A nanobody against a ribonuclease P protein component

The target is the ribonuclease P protein component of an Actinomycetota bacterium, possibly a single domain of it.

Target sequence: MDVKILVFKGKQEIKFETLKKSSDFIKLNKEGKFIECGNFKLIILKSNQDIGRLRLGYIISKKIGKAVARNRIKRLIKEVFRNLEKENTVSYDILFIAKKSICNLSYPDLKNQITKSVQPILH

Starting nanobody, numbered sequentially along the chain: DVQLVESGGGLVQAGGSLRLSCAASGFTISSSYMYWGRQAPGKGREWVSGINQSGSNTAYASSVKGRFTISRDNAKNTLYLQMNNLKPEDTALYYCVKADLSYDDDTGEFSYDDYWGQGTQVTVSS

Folding the sequences together gives this model.
Amino acid sequence: MDVKILVFKGKQEIKFETLKKSSDFIKLNKEGKFIECGNFKLIILKSNQDIGRLRLGYIISKKIGKAVARNRIKRLIKEVFRNLEKENTVSYDILFIAKKSICNLSYPDLKNQITKSVQPILH
Amino acid sequence: DVQLVESGGGLVQAGGSLRLSCAASGFTISSSYMYWGRQAPGKGREWVSGINQSGSNTAYASSVKGRFTISRDNAKNTLYLQMNNLKPEDTALYYCVKADLSYDDDTGEFSYDDYWGQGTQVTVSS
């Protein structure tokens, strides 16, 4: 079996899920890699698995704004992370911790900052 | 009653070294992401260096990488910052910071909060 054929057949759509279990947040906090990004913090934990997935949790404090503003931030973050390139055999748990200053970013600026911070780690 | 007490600051000439210490009480530092922040006169707070709970990862701001080394001593419940080749732009109030995930039983929500110490002044003369 040609190695190129196996790699090609392994390139399938990565599952995107919301991280919800409290134990997953606690594990991320304990074991993950912290990345300071100015307008937000990220905690990333990766593992090798047969089926790759990206699970995204968020901490968007009520101090940041009203529900409409917080929900807009959640939608923008999901869109950016959903479209990042990643290996289909690697799973990522990511905790996104928003700072108040994130409300001042346009979508292109937020996308750029997330991509620059995260893309090198996903490879 | 969480307390973070920084020490080891002072006046030093450019090119010199200082070692900052942060004595923690009311919690075990091995349970928290710990970092050093600083605030230069007239500037906002800046993250300097962090170390995760397991000790497997350290990280540095680009302005200090190669010159500063973060470490922890869990037996002494103490966080350290070794600062070498100090520059005038390193002049700042340096803070030990505990960063914790917490759960609010009333709202059912997680929060991630930084607890800052009092700070120790580092002044680098040219």
């Amino acid at each position: 079996m040609d190695v190129k054929i196996l790699v090609f057949k392994g390139k399938q759509e990565i599952k995107f899920e919301t991280l919800k279990k409290s134990s997953d947040f606690i594990k991320l906090n304990k074991e993950g890699k912290f990345i300071e990004c100015g307008n937000f913090k990220l905690i990333i934990l990766k593992s090798n698995q047969d089926i790759g997935r990206l699970r995204l949790g968020y901490i968007i404090s009520k101090k940041i704004g009203k529900a409409v503003a917080r929900n807009r931030i959640k939608r923008l973050i999901k869109e950016v992370f959903r479209n990042l390139e990643k290996e289909n055999t690697v799973s990522y748990d990511i905790l996104f911790i928003a700072k108040k200053s994130i409300c001042n970013l346009s979508y292109p600026d937020l996308k750029n900052q997330i991509t620059k911070s995260v893309q090198p780690i996903l490879h | 009653d969480v307390q973070l007490v920084e020490s080891g600051g002072g006046l030093v000439q450019a090119g010199g070294s200082l070692r900052l210490s942060c004595a923690a009480s009311g919690f075990t530092i091995s349970s928290s992401y710990m970092y050093w922040g600083r605030q230069a006169p007239g500037k906002g707070r800046e993250w300097v260096s962090g170390i995760n709970q397991s000790g497997s990862n350290t990280a540095y701001a680009s302005s200090v990488k190669g010159r500063f080394t973060i470490s922890r001593d869990n037996a002494k419940n103490t966080l350290y910052l070794q600062m070498n080749n100090l520059k005038p732009e390193d002049t700042a109030l340096y803070y030990c910071v505990k960063a914790d995930l917490s759960y609010d039983d009333d709202t059912g929500e997680f929060s991630y909060d930084d607890y800052w110490g009092q700070g120790t002044q580092v002044t680098v003369s040219s």

All structures and binding outcomes here are predictions, with no measured affinities behind them.

Design 1. The starting nanobody is the first template, and two swaps are made in its CDR3: glutamate 109 to arginine and tyrosine 112 to glutamine. As a result, predicted affinity falls sharply. In the template, Tyr112 hydrogen bonds to the target's Asn29 and lays its ring against the target's Phe34, Ile59 and Ile97, whereas Glu109 only grazes the target's Lys62. The variant has no reliable bound arrangement. Glutamine can still hydrogen bond but has no ring to cover a nonpolar patch, and arginine brings a positive charge near a lysine. Either could contribute, and neither is kept.

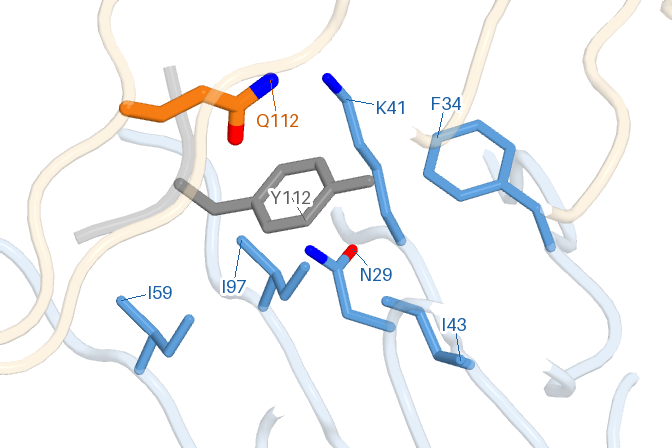
Tyrosine 112 to glutamine near the target's Asn29, Phe34, Ile59 and Ile97, with the old side chain gray, the new one orange and target residues blue. Here and below, any dashes link polar atoms that lie close in one sampled model; a bond that most other predictions lack is treated as absent in the text.

Design 2. Under glutamine 53 to leucine in CDR2 and serine 111 to phenylalanine in CDR3, the interface is expected to become weaker. The binder's Gln53 hydrogen bonds to the backbone of the target's Asn29, while leucine rests against the neighboring Lys30 instead. Phe111, for all its added bulk, only brushes the target's Ile59, as serine does. Elsewhere, the binder's Leu101 loses contact with the target's Ile26. The added nonpolar surface seems to buy little while disturbing existing packing, and the template stands.

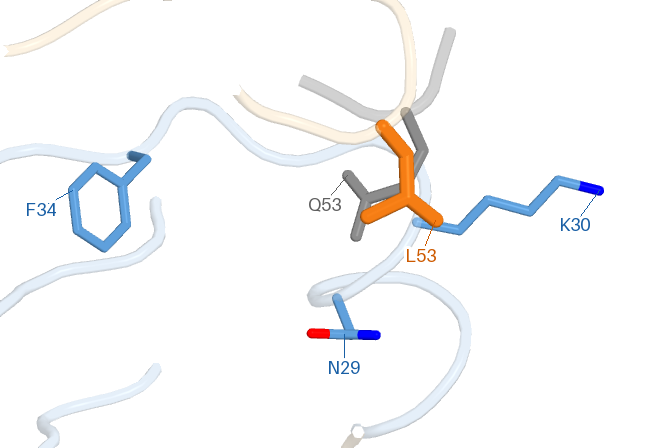
Glutamine 53 to leucine, with the target's Asn29, Lys30 and Phe34.

Design 3. The variant carrying glutamate 109 to tyrosine and tyrosine 112 to isoleucine is predicted to bind far less tightly than the template. It cannot be placed on the target with confidence. Isoleucine is nonpolar, like the target's Phe34, Ile59 and Ile97, but it is shorter than tyrosine and has no hydroxyl to offer the target's Asn29. Since the binder's Glu109 has so little contact to lose, the swap at 112 is the likelier cause, suggesting that hydrophobicity alone is not enough there. Both swaps are dropped.

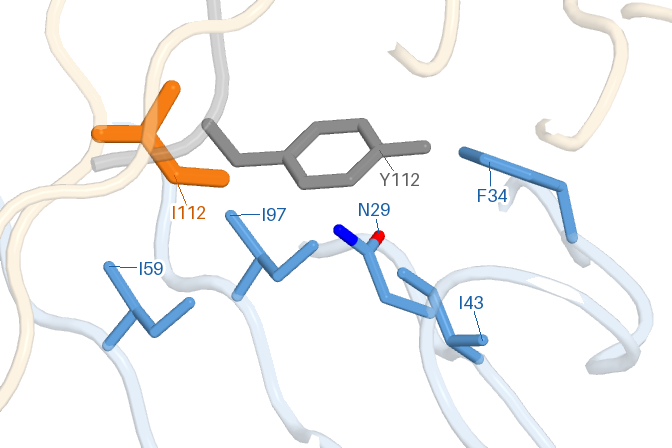
Tyrosine 112 to isoleucine, with the target's Asn29, Phe34, Ile59 and Ile97.

Design 4. On this prediction, leucine 101 to isoleucine with tyrosine 112 to asparagine would make binding much weaker. The template's Leu101, in CDR3, nestles against Phe25, Ile26 and Asn29 on one face of a target helix. Isoleucine has the same size but branches closer to the backbone, which may spoil that fit, and asparagine gives up the reach and the ring of Tyr112. No dependable complex emerges to show which matters more. The template is unchanged.

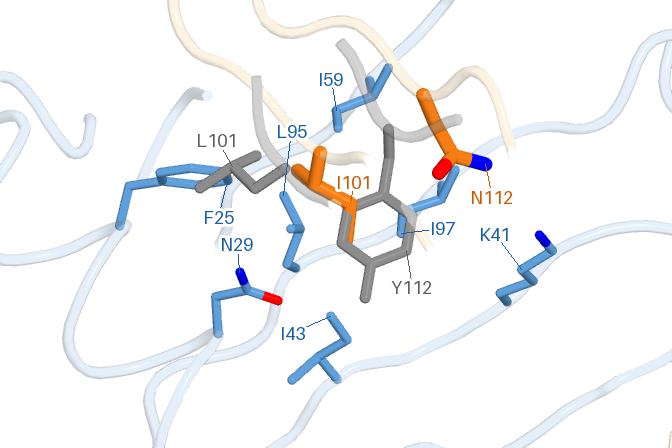
Leucine 101 to isoleucine and tyrosine 112 to asparagine, with the target's Phe25, Asn29, Ile59 and Ile97.

Design 5. The variant with glutamine 53 to tyrosine and phenylalanine 110 to tryptophan behaves as a poorer binder in the prediction. Tyr53 exchanges the hydrogen bond to the target's Asn29 backbone for contact with its Lys30. In CDR3, Trp110 keeps the contacts of phenylalanine with the target's Ser22, Phe25 and Ile59 and extends to Ile26, but the binder's Leu101 loses that same Ile26. The larger ring might be crowding it out. However, design 2 shows the same loss with Phe110 intact, so a bulky nonpolar residue at 53 is also a suspect. Neither swap is retained.

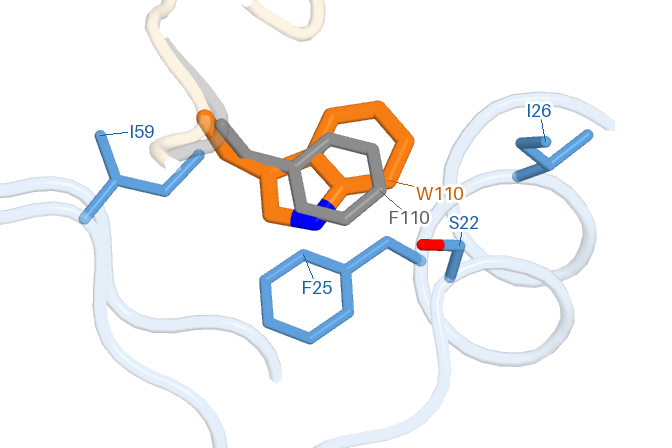
Phenylalanine 110 to tryptophan, with the target's Ser22, Phe25, Ile26 and Ile59.

Design 6. As a result of leucine 101 to glycine and glutamate 109 to leucine, computed affinity drops steeply. No trustworthy binding mode remains. Glycine removes the whole side chain that meets the target's Phe25, Ile26 and Asn29, and it makes the loop more flexible. That is plausibly a greater loss than the faint contact between the binder's Glu109 and the target's Lys62, although the two swaps are not separated. The template stays.

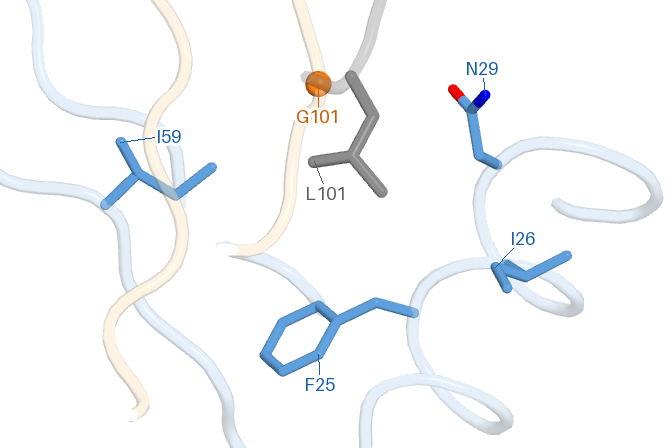
Leucine 101 to glycine, with the target's Phe25, Ile26, Asn29 and Ile59.

Design 7. Under tyrosine 33 to threonine in CDR1 and asparagine 52 to glutamate in CDR2, the modelled interface becomes much weaker. In the template, Tyr33 leans on the target's Phe34, and Asn52 lightly touches Gly32 in the target loop just before it. The variant finds no convincing position. Threonine is probably too short to replace the ring, and glutamate may put a charge close to backbone carbonyls that cannot pair with it. The pair is discarded.

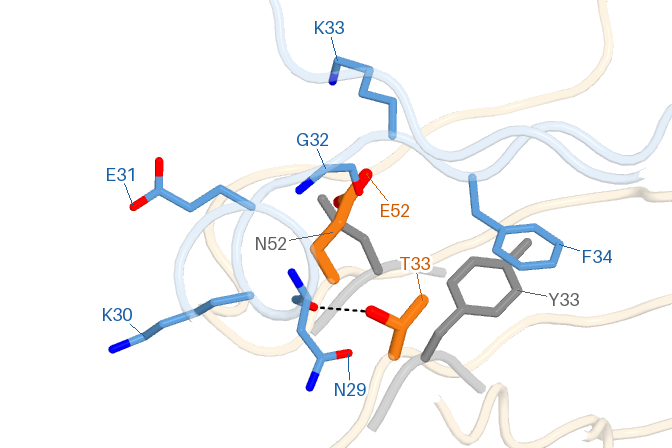
Tyrosine 33 to threonine and asparagine 52 to glutamate, with the target's stretch from Asn29 to Phe34.

Design 8. With tyrosine 35 to phenylalanine in CDR1 and asparagine 52 to serine, the nanobody is predicted to bind about as tightly as the template. Residue 35 only skims the target's Lys41, with or without its hydroxyl. Ser52 keeps the light touch on the target's Gly32 and adds an equally light one on Lys30. These conservative swaps appear to be tolerated because they neither make nor break a firm contact. With no gain, the template is retained.

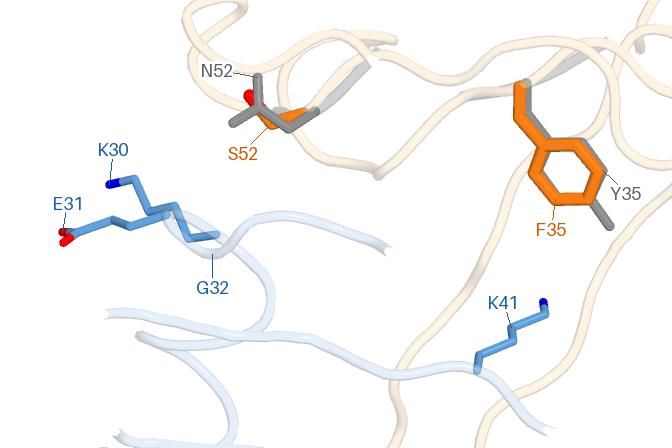
Tyrosine 35 to phenylalanine and asparagine 52 to serine, with the target's Lys30, Gly32 and Lys41.

Design 9. On this prediction, tyrosine 33 to valine with glutamine 53 to glutamate would weaken binding greatly. The variant has no credible docked structure. Valine, like threonine, is short and branched, and likely cannot stand in for a ring against the target's Phe34. Glutamate keeps the shape of glutamine but cannot donate a hydrogen bond to the backbone of the target's Asn29, and its charge may be unwelcome there. Neither swap goes forward.

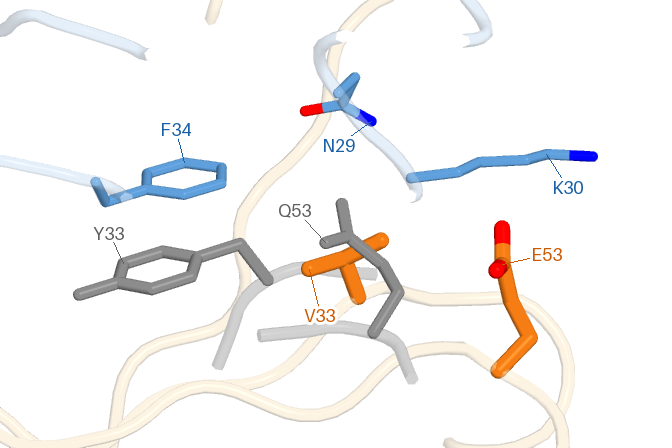
Tyrosine 33 to valine and glutamine 53 to glutamate, with the target's Asn29, Lys30 and Phe34.

Design 10. The variant with phenylalanine 110 to tyrosine and tyrosine 112 to asparagine is modelled as a severely compromised binder. Its placement is too uncertain for new contacts to be read. The template's Phe110 sits against the target's Ser22, Phe25 and Ile59, a mostly nonpolar site where an added hydroxyl might go unpaired. Asn112 also appears in design 4, with a similar result, so Tyr110 may carry little of the blame. The template again stands.

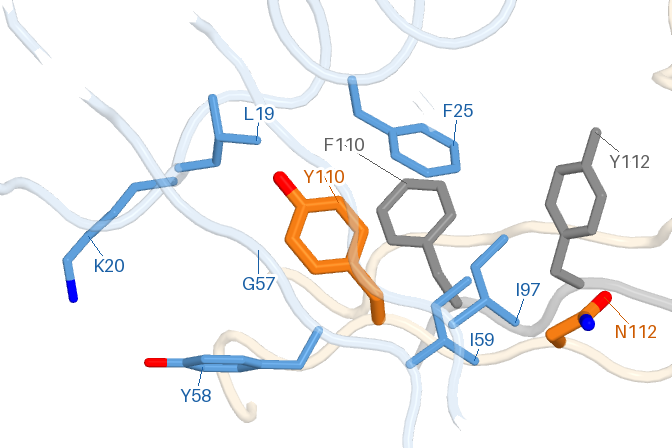
Phenylalanine 110 to tyrosine and tyrosine 112 to asparagine, with the target's Phe25, Ile59 and Ile97.

Design 11. As a result of serine 54 to alanine and asparagine 57 to serine, both in CDR2, predicted affinity increases. Ser54 has no lasting contact with the target, but Ala54 packs against the target's Lys30 and Glu31 and forms a backbone-to-backbone hydrogen bond with Lys30. Ser57, like the asparagine before it, only brushes the target's Gly32 and Lys33. The binder's unchanged Asn52 now hydrogen bonds to the backbone of the target's Gly32 and meets its Phe34. A reasonable reading is that these small side chains let CDR2 settle closer to the end of the target helix, though neither swap can be credited alone. Both are carried forward in the new template.

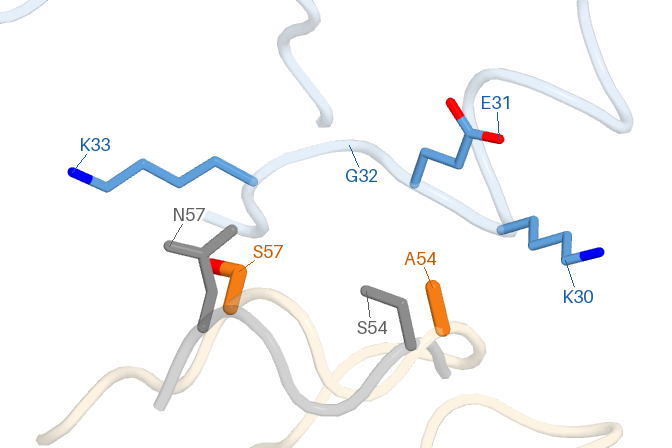
Asparagine 57 to serine and serine 54 to alanine, with the target's Lys30, Glu31, Gly32 and Lys33.

Design 12. Under leucine 101 to glycine and tyrosine 112 to leucine, the interface is expected to become far weaker than the new template's. No well-defined complex forms. Glycine again abandons the target's Phe25, Ile26 and Asn29. Leucine at 112 might cover part of the target's Phe34, Ile59 and Ile97, but it cannot hydrogen bond to Asn29. The added CDR2 contacts apparently cannot offset these losses in CDR3, so design 11 remains the template.

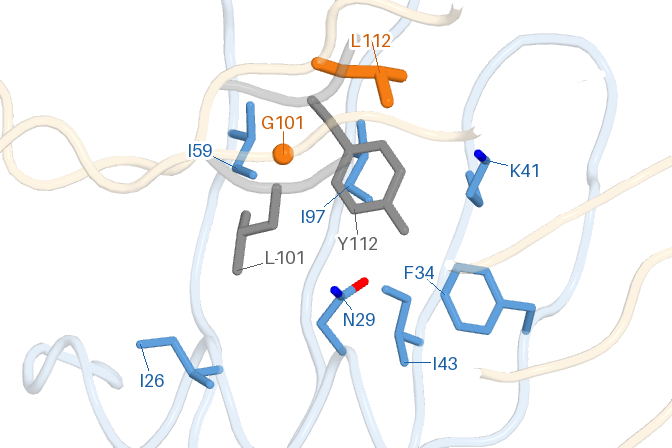
Tyrosine 112 to leucine and leucine 101 to glycine, laid onto the earlier design's pose, with the target's Ile26, Asn29, Phe34, Ile59 and Ile97.

Design 13. The variant carrying tyrosine 33 to histidine and tyrosine 112 to asparagine is predicted to bind less tightly than the template. The binder shifts on the target. His33 leaves the target's Phe34, hydrogen bonds to both the side chain and the backbone of its Asn29, and packs on Asn29 and Ile43. Of the target contacts made by Tyr112, Asn112 keeps only Ile59. The binder's Trp47 and Ala59 gain contact with the target's Phe34, and Leu101 reaches its Ile97, while Phe110 loses its Ser22. Histidine may partly take over the bonding to Asn29, which could explain why this loss is milder than in other Asn112 variants, though the template also differs. The swaps are set aside.

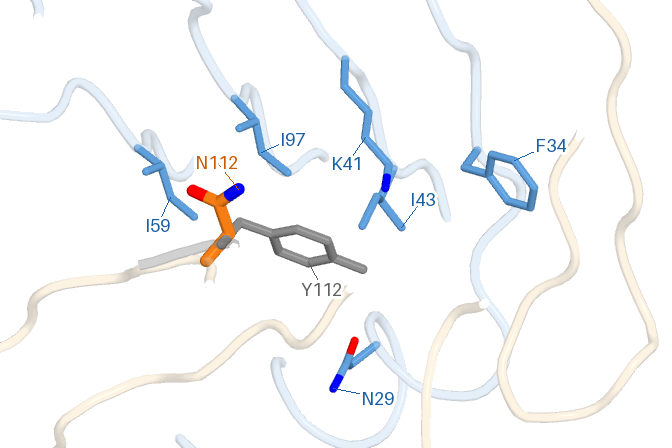
Tyrosine 112 to asparagine, with the target's Asn29, Phe34, Ile59 and Ile97.

Design 14. On this prediction, tyrosine 33 to tryptophan with leucine 101 to asparagine would make binding much weaker. The variant lacks a reliable position on the target. Tryptophan preserves aromatic character but may be too large for the space beside the target's Phe34. Asparagine resembles leucine in outline, yet presents a polar amide to the target's nonpolar Phe25 and Ile26. Either mismatch could be responsible, and the template is kept.

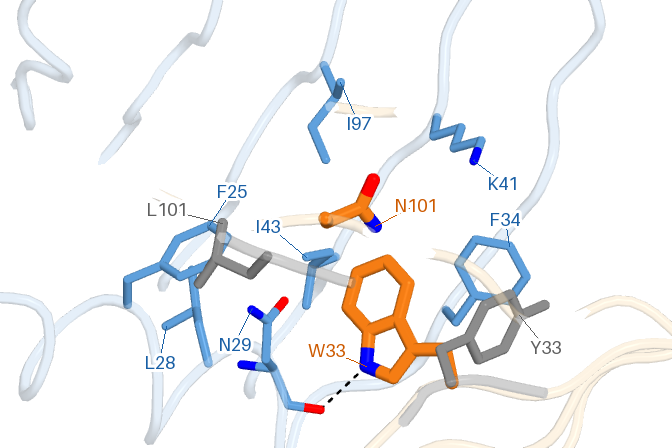
Tyrosine 33 to tryptophan and leucine 101 to asparagine, with the target's Phe25, Asn29, Phe34 and Ile43.

Design 15. The variant with tyrosine 33 to phenylalanine and glutamine 53 to proline behaves as an improved binder in the prediction. Phe33 keeps the contact with the target's Phe34 and adds Asn29 and Ile43. In this template Gln53 simply rests on the target's Lys30, whereas Pro53 packs on both Asn29 and Lys30. The binder's Ser56 gains a hydrogen bond to the backbone of the target's Glu31, and Ser57 bonds to the backbone of its Phe34 and packs on that residue, although Tyr112 loses touch with it. Removing the hydroxyl may let ring 33 sit deeper, and compact, rigid proline may steady CDR2. Proline's side chain cannot hydrogen bond, so the original Gln53 bond appears dispensable. Both swaps are kept, with their separate shares unknown.

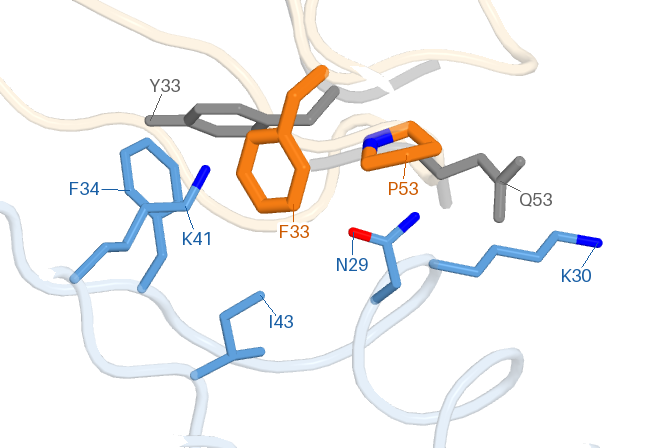
Tyrosine 33 to phenylalanine and glutamine 53 to proline, with the target's Asn29, Lys30, Phe34 and Ile43.

Design 15 is the best overall, combining Phe33, Pro53, Ala54 and Ser57. It is predicted to bind far better than the starting nanobody, with moderate confidence in the modelled interface.

Final sequence: DVQLVESGGGLVQAGGSLRLSCAASGFTISSSFMYWGRQAPGKGREWVSGINPAGSSTAYASSVKGRFTISRDNAKNTLYLQMNNLKPEDTALYYCVKADLSYDDDTGEFSYDDYWGQGTQVTVSS

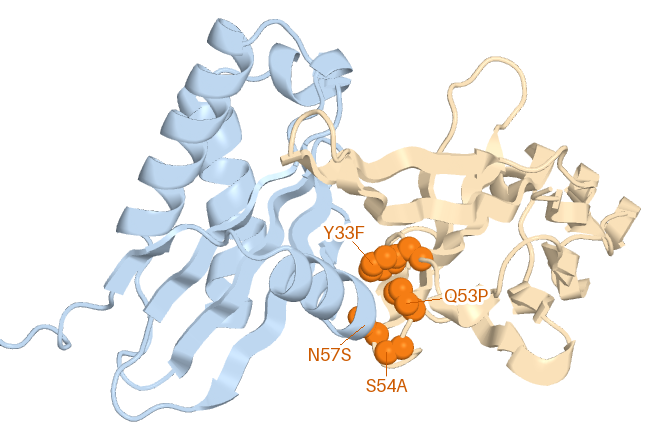
The whole final complex, with the target pale blue, the binder pale orange and the side chains that differ from the start as orange spheres.

The predictions favor a binder whose CDR3 covers the nonpolar surface between the target's helix and sheet. They favor leucine at 101 against the target's Phe25, Ile26 and Asn29, and phenylalanine at 110 against its Ser22, Phe25 and Ile59. At 112 they favor tyrosine, whose ring covers the target's Ile59 and Ile97 and which, in the best design, hydrogen bonds to its Asn29 and Lys41. Every design that changes one of these positions fares worse, though always with a second swap present. The binder's Tyr35 also bonds to the target's Lys41 in the best design, and framework Trp47 rests on its Glu36.

Around the target's Asn29 to Phe34, the predictions favor a close fit with hydrogen bonds to the target backbone. That means phenylalanine at binder position 33, compact proline and alanine at 53 and 54, and small polar residues at 52, 56 and 57. With the same caution about paired swaps, they argue against short branched residues or tryptophan at 33, glutamate at 52 or 53, leucine or tyrosine at 53, and any loss of the nonpolar side chain at 101 or the tyrosine ring at 112.